The nanobody covered a patch on a bacterial methylated-DNA--[protein]-cysteine S-methyltransferase, a DNA repair protein. Two helices and their neighbouring loops formed this surface, where a methionine lay among acidic and basic side chains. Every verdict on binding here came from scoring predicted interfaces, so structures and outcomes alike were computed, not measured.

Target sequence: MQKPYSERPITSFQKRVAEAVKKIPRGETRTYQDVAEMIGQPFACRAVGNALNKNRNPNVPCHRVIRSDGSLGGYGMGGAEQKRRRLKEEGVDI

Starting nanobody, with residues numbered sequentially along the chain: EVQLVESGGGVVQPGGSLRLSCVASRISIRNLIMAWYRQTPGNQRDWLATISDTGEAGYADSVKGRFTVSRDNAKNTVYLQMNSLRPEDTALYYCRDLINNYWGQGTLVTVSS

The two are predicted to dock like this:
């Protein structure tokens, strides 16, 4: 029998990405490649980006993950401008 | 000042084994995600293995089955056991704290007959 209660399945990949990103300290950034390496799947950099863009849990600090060239990349909770604002609030020089 | 110091590199024949150590000081590895990389001249550092704070490990295809990463939190040390070494494993080997983005200075492994 299926359990129709409030637990919503997310993929094991999405969960691993979220748990890794939660460990990034406030005021710091990591690249999508860094996160792929943190979860032990270095070829998954694009999939990491997709997982973070789908994230709507505010306790996962997706704004701290940027591209390797220093550009912001996407941000599923308000786009690049909101991402820049959150990083500036944390003292990141963008 | 936080330091990561790799050791255990050296010269070994093909098919041989080495164990690398990465000792952390002024930071506990207990809650860190740690990784090993290697670098040949003129190339970027290549990821080899990650070990999570709970001891779960992932490996690059080029080393899977031959290399094993482990941690000993009481000794504040991460290890890389390297078996069945090949000449293409010759490189400078680094450990990295992926949480705080600290790197060691590297230890050289040379595999040659």
């Amino acid at each position: 029998m299926q359990k129709p209660y409030s637990e919503r399945p997310i993929t094991s990949f999405q969960k691993r990405v979220a748990e890794a990103v939660k460990k990034i300290p406030r005021g710091e950034t990591r690249t999508y490649q860094d996160v792929a390496e943190m979860i032990g799947q270095p070829f998954a950099c694009r999939a990491v980006g997709n997982a973070l863009n789908k994230n709507r849990n505010p306790n996962v600090p997706c704004h701290r993950v940027i591209r390797s060239d220093g550009s912001l990349g996407g941000y599923g909770m308000g786009g690049a401008e909101q991402k820049r604002r959150r990083l500036k609030e944390e003292g990141v020089d963008i | 000042e936080v330091q990561l110091v790799e050791s255990g590199g050296g010269v070994v024949q093909p098919g041989g084994s080495l164990r690398l150590s990465c000792v952390a000081s002024r930071i506990s590895i207990r809650n860190l995600i740690m990784a090993w990389y290697r670098q040949t001249p003129g190339n970027q550092r290549d990821w080899l293995a990650t070990i999570s704070d709970t001891g779960e490990a992932g490996y690059a295809d080029s080393v899977k089955g031959r290399f094993t990463v482990s941690r000993d939190n009481a000794k504040n040390t991460v290890y890389l056991q390297m078996n069945s070494l090949r000449p293409e494993d010759t490189a400078l080997y680094y450990c990295r704290d992926l949480i705080n983005n600290y790197w060691g200075q590297g230890t050289l492994v040379t595999v040659s007959s």

At the outset, binder Ile33, Thr50 and Leu98 surrounded target Met38, while CDR3 made backbone hydrogen bonds to target Arg30. Binder Asp53 formed a salt bridge with target Lys23, and binder Arg96 with target Asp34 and Glu37. From the framework, Tyr37 hydrogen-bonded to target Glu37, and Trp47 lay against target Glu37, Gly40 and Pro42. Each round mutated the parent, meaning the best design so far.

The first round tested N100Y in CDR3, where asparagine only grazed target Pro25 and Arg30. The mutation was predicted to impair binding, and the variant could not be placed reliably. A large ring may have been hard to accommodate beside this target loop.

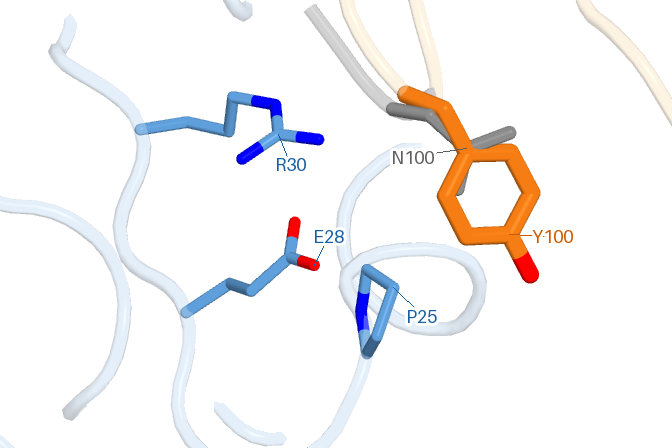
N100Y is shown near target Pro25, Glu28 and Arg30, with the old side chain gray, the new one orange and target residues blue. In every panel, a dashed line is a polar contact in that particular model; a bond that most other predictions lack is treated as absent in the text.

I33L altered a CDR1 residue that rested on target Lys23 and Met38. Predicted affinity fell, and the model settled on no dependable pose. Leucine is as hydrophobic as isoleucine but branches farther from the backbone, so shape probably mattered here.

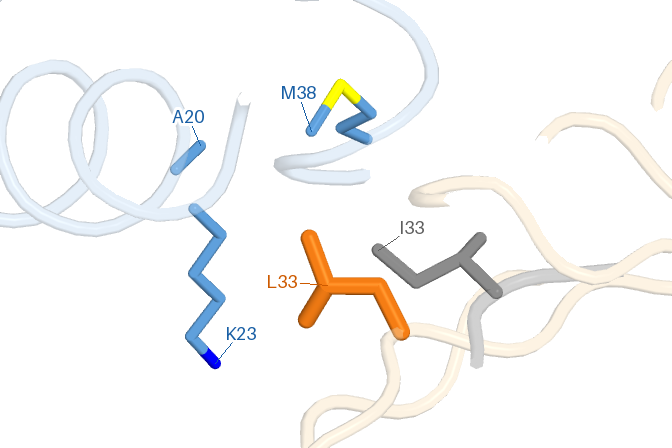
I33L is shown with target Ala20, Lys23 and Met38.

In CDR3, I99M replaced an isoleucine that packed against target Lys23 and hydrogen-bonded through its backbone to target Arg30. The variant scored below the parent, with its placement uncertain. Flexible, unbranched methionine may have held the loop less firmly.

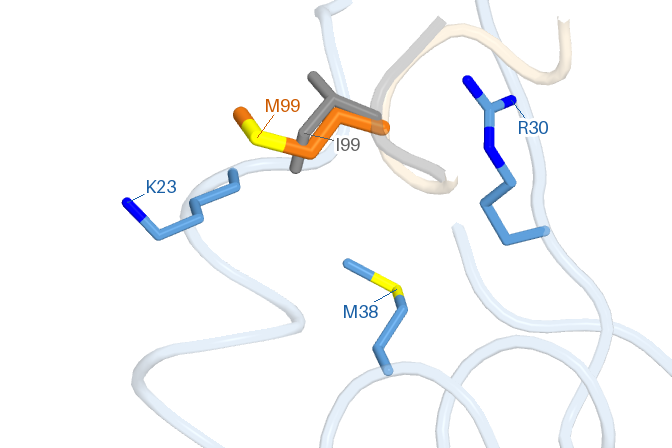
I99M, laid onto the parent's pose, is shown with target Lys23, Arg30 and Met38.

Next came N101Y, at a CDR3 asparagine in faint contact with target Arg30. This design was predicted to bind worse. No trustworthy pose emerged, though the loop may have depended on the asparagine more than its light contact suggested.

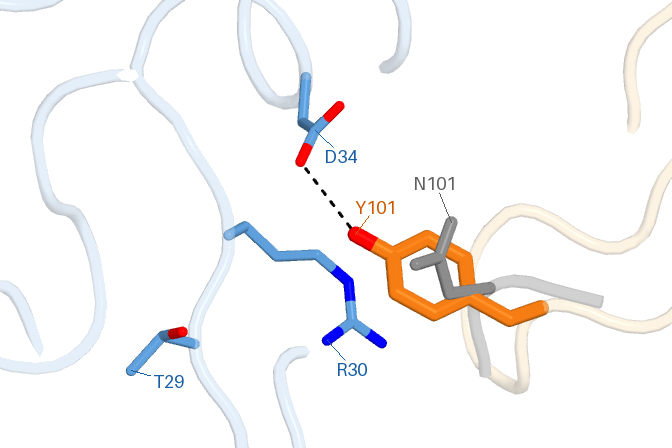
N101Y is shown with target Thr29, Arg30 and Asp34.

G58Q added a side chain in CDR2, where glycine just brushed target Gly40. Predicted affinity dropped, and the complex was not modelled with confidence. Glutamine perhaps crowded the approach to the target's backbone.

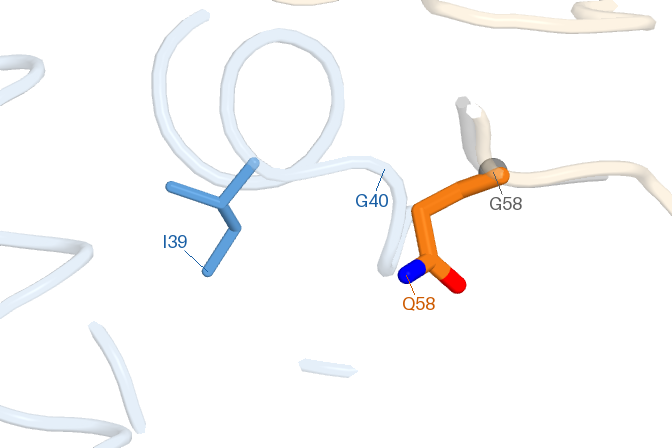
G58Q is shown with target Ile39 and Gly40.

A35V enlarged a CDR1 residue with no lasting contact to the target. It was predicted to improve binding, and the variant became the parent. Valine made no steady contact either, but binder Leu98 now packed against target Asp34 and Glu37, while binder Arg96 lost its salt bridge to Glu37. The extra bulk plausibly repositioned neighbouring binder residues.

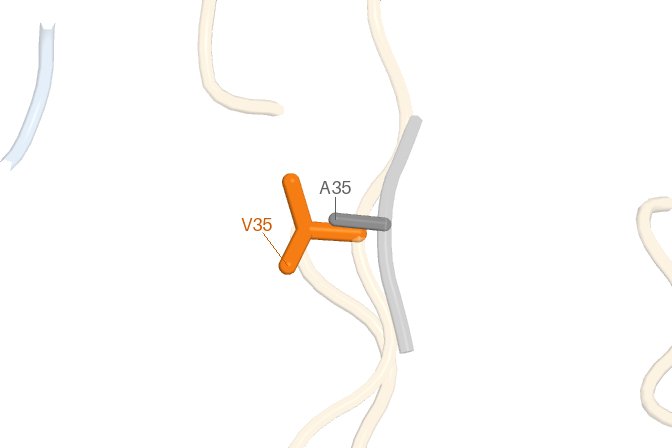
A35V is shown with no target residue near enough to draw.

R96Y removed a CDR3 arginine that paired with target Asp34 but also lay near the like charge of target Arg30. The variant scored far below the parent and had no reliable pose. Losing the salt bridge apparently outweighed any relief from repulsion.

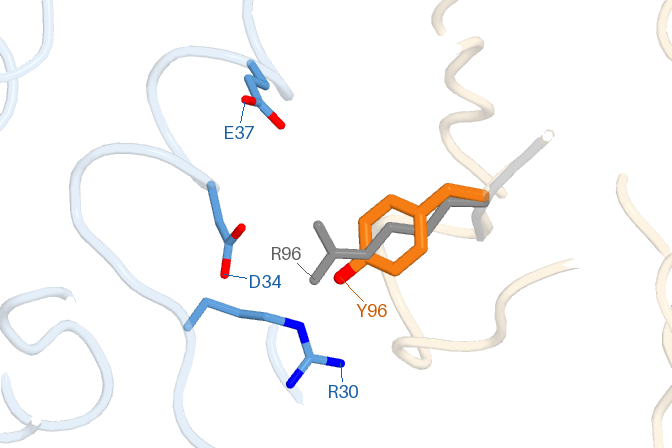
R96Y, laid onto the parent's pose, is shown with target Arg30, Asp34 and Glu37.

N101D introduced a negative charge where the binder's asparagine now packed against target Arg30. Predicted affinity fell sharply, leaving no convincing pose. A nearby arginine might seem to invite aspartate, but both this and the tyrosine result suggested a preference for the small, neutral amide.

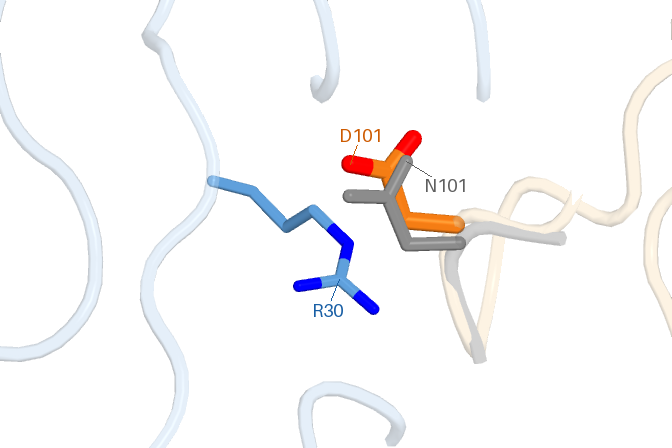
N101D, laid onto the parent's pose, is shown with target Arg30.

With I99E, an acid replaced the binder isoleucine that touched target Lys23 and bonded by its backbone to target Arg30. The design was predicted to bind far worse, and its position was unresolved. Like methionine, glutamate lacks a branch next to the backbone, and partly burying its charge may have added a cost despite the basic neighbours.

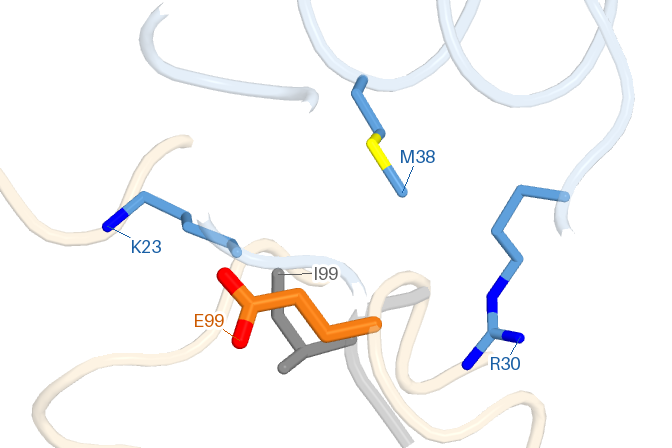
I99E, laid onto the parent's pose, is shown with target Lys23, Arg30 and Met38.

T50N changed a CDR2 threonine that hydrogen-bonded to the backbone of target Glu37 and leaned on target Met38. The variant scored level with the parent, which was retained. Asparagine bonded to the backbone of Met38 instead. Elsewhere, binder Asn31 gained a backbone hydrogen bond to target Lys23 and binder Ile99 reached Met38, while binder Asn101 lost its packing on target Arg30. These exchanges seemed to cancel.

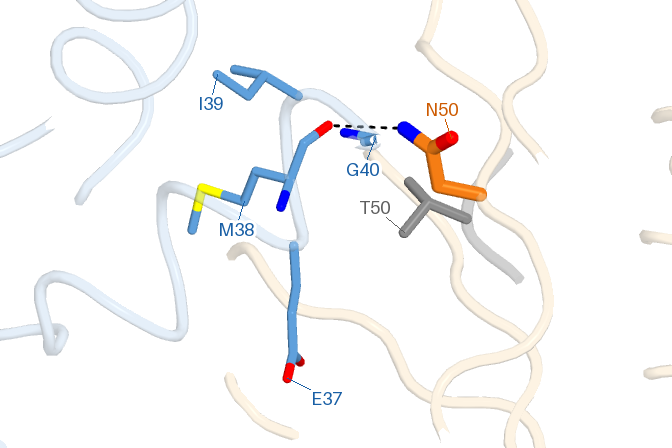
T50N is shown with target Glu37, Met38, Ile39 and Gly40.

R96G stripped away the binder side chain that bridged to target Asp34 near target Arg30. This was predicted to impair binding severely, and no credible pose was found. Since a large and a minimal replacement both fared poorly, the arginine's charge and reach probably mattered more than bulk.

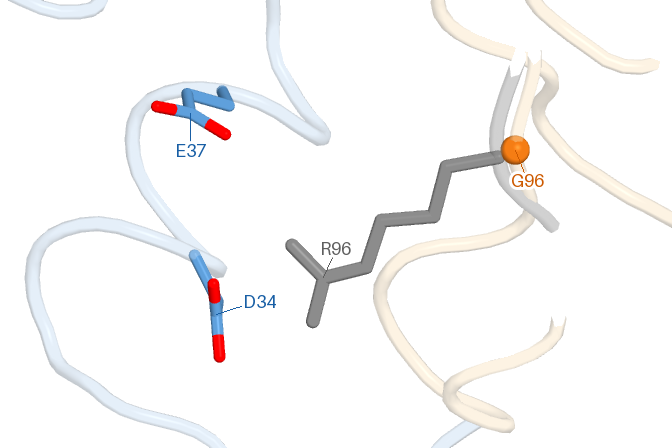
R96G, laid onto the parent's pose, is shown with target Asp34 and Glu37.

In CDR2, D53A replaced the aspartate that formed a salt bridge with target Lys23. Predicted affinity plunged, and the nanobody could not be positioned with confidence. Alanine cannot pair with lysine, so that bridge was likely an important anchor.

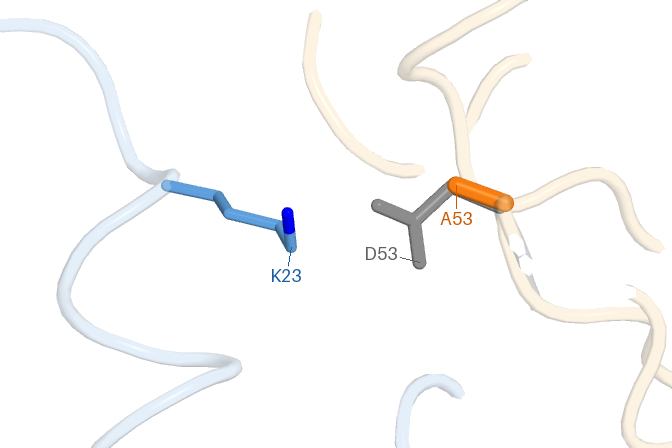
D53A, laid onto the parent's pose, is shown with target Lys23.

L32S put a small polar residue in CDR1, in place of a leucine that made no consistent target contact. The variant scored far above the parent and succeeded it. Serine also stayed clear of the target, and the only new contact was binder Ile99 packing on target Met38. That hardly explained so large a gain, which may have reflected a change in loop conformation.

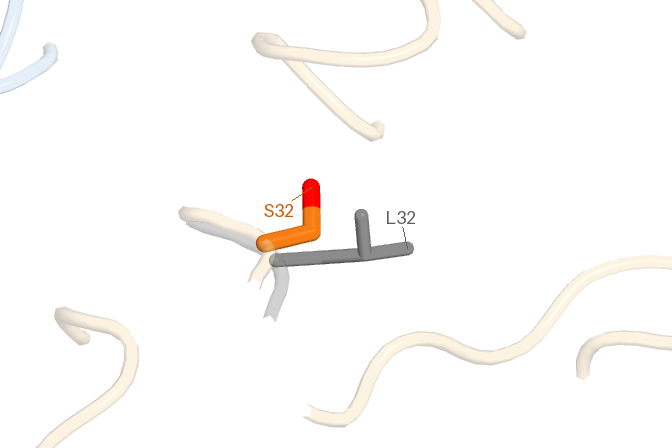
L32S is shown with no target residue near enough to draw.

I99T shrank the binder isoleucine that now touched target Lys23 and Met38 and kept its backbone bond to target Arg30. Predicted affinity held steady, so the parent stayed. Threonine gave up Met38 but preserved the other two contacts. Unlike methionine and glutamate, it shares isoleucine's branch at the beta carbon, which suggested that this shape counted for more than hydrophobicity.

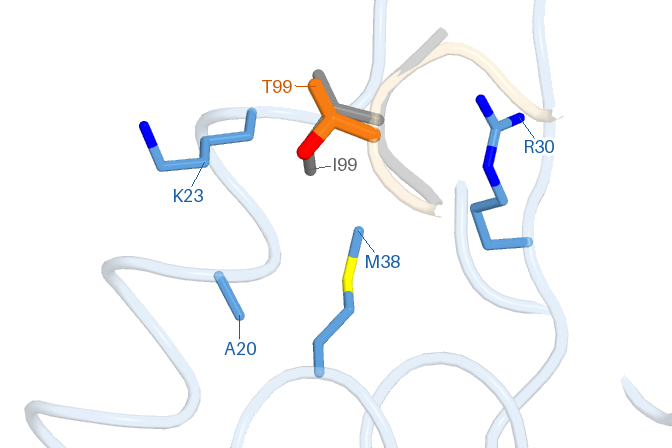
I99T is shown with target Ala20, Lys23, Arg30 and Met38.

S52W placed a large aromatic residue in CDR2, where serine had no stable contact with the target. The design was predicted to bind better and was carried forward. Tryptophan packed against target Glu19, Ala20, Lys23 and Met38 and hydrogen-bonded to the backbone of Met38. Its ring probably filled unused space between the helices, covering alanine and the nonpolar parts of the longer side chains.

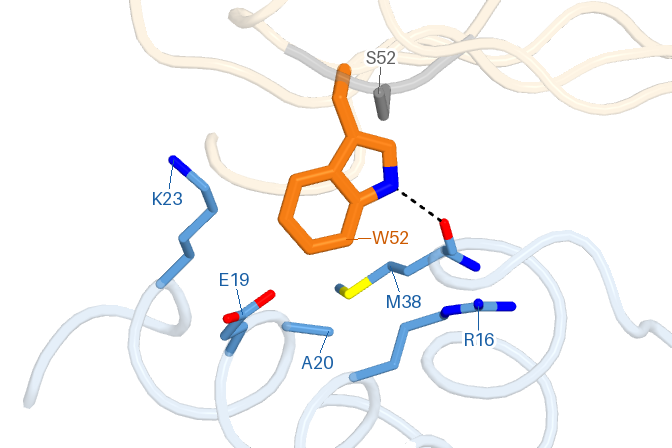
S52W is shown with target Arg16, Glu19, Ala20, Lys23 and Met38.

L98I altered a CDR3 leucine that lay against target Asp34 and Met38 and made a backbone hydrogen bond to target Arg30. Predicted affinity rose, and the mutation was kept. Isoleucine had the same partners, so the contacts did not explain the gain, although beta branching may have steadied the loop.

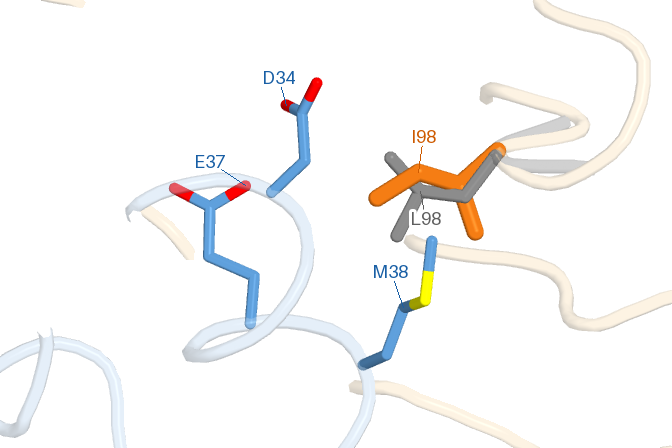
L98I is shown with target Asp34, Glu37 and Met38.

The best design carried L32S+A35V+S52W+L98I and scored far above the start, with a confidently predicted interface. In that model, binder Trp52 also reached target Arg16, which formed a salt bridge with binder Glu56.

Final nanobody: EVQLVESGGGVVQPGGSLRLSCVASRISIRNSIMVWYRQTPGNQRDWLATIWDTGEAGYADSVKGRFTVSRDNAKNTVYLQMNSLRPEDTALYYCRDIINNYWGQGTLVTVSS

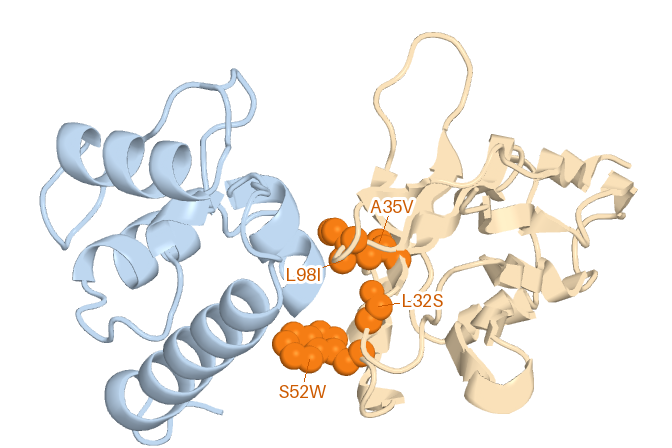
The whole final complex is shown with the target pale blue, the binder pale orange and the side chains that differ from the start as orange spheres.

For this target, the predictions favored close packing around its Met38 and Lys23, flanked by complementary charges. On the binder, that meant isoleucine at 33 and 98, a beta-branched residue at 99 and tryptophan at 52, with the backbone of 98 and 99 bonded to target Arg30. Binder Asp53 opposite target Lys23 and binder Arg96 opposite target Asp34 appeared to be the anchors. Position 50 accepted threonine or asparagine, either of which bonded to the target's backbone, while framework Tyr37 and Trp47 covered target Glu37 but were never varied. Away from direct contact, the models preferred serine at 32 and valine at 35.

The predictions argued against removing either anchoring charge, adding bulk at binder positions 58, 100 or 101, and placing acids at 99 or 101 merely because basic target residues lay nearby. They also disfavored leucine at 33 and methionine at 99, where a similar hydrophobicity did not seem to make up for a different shape.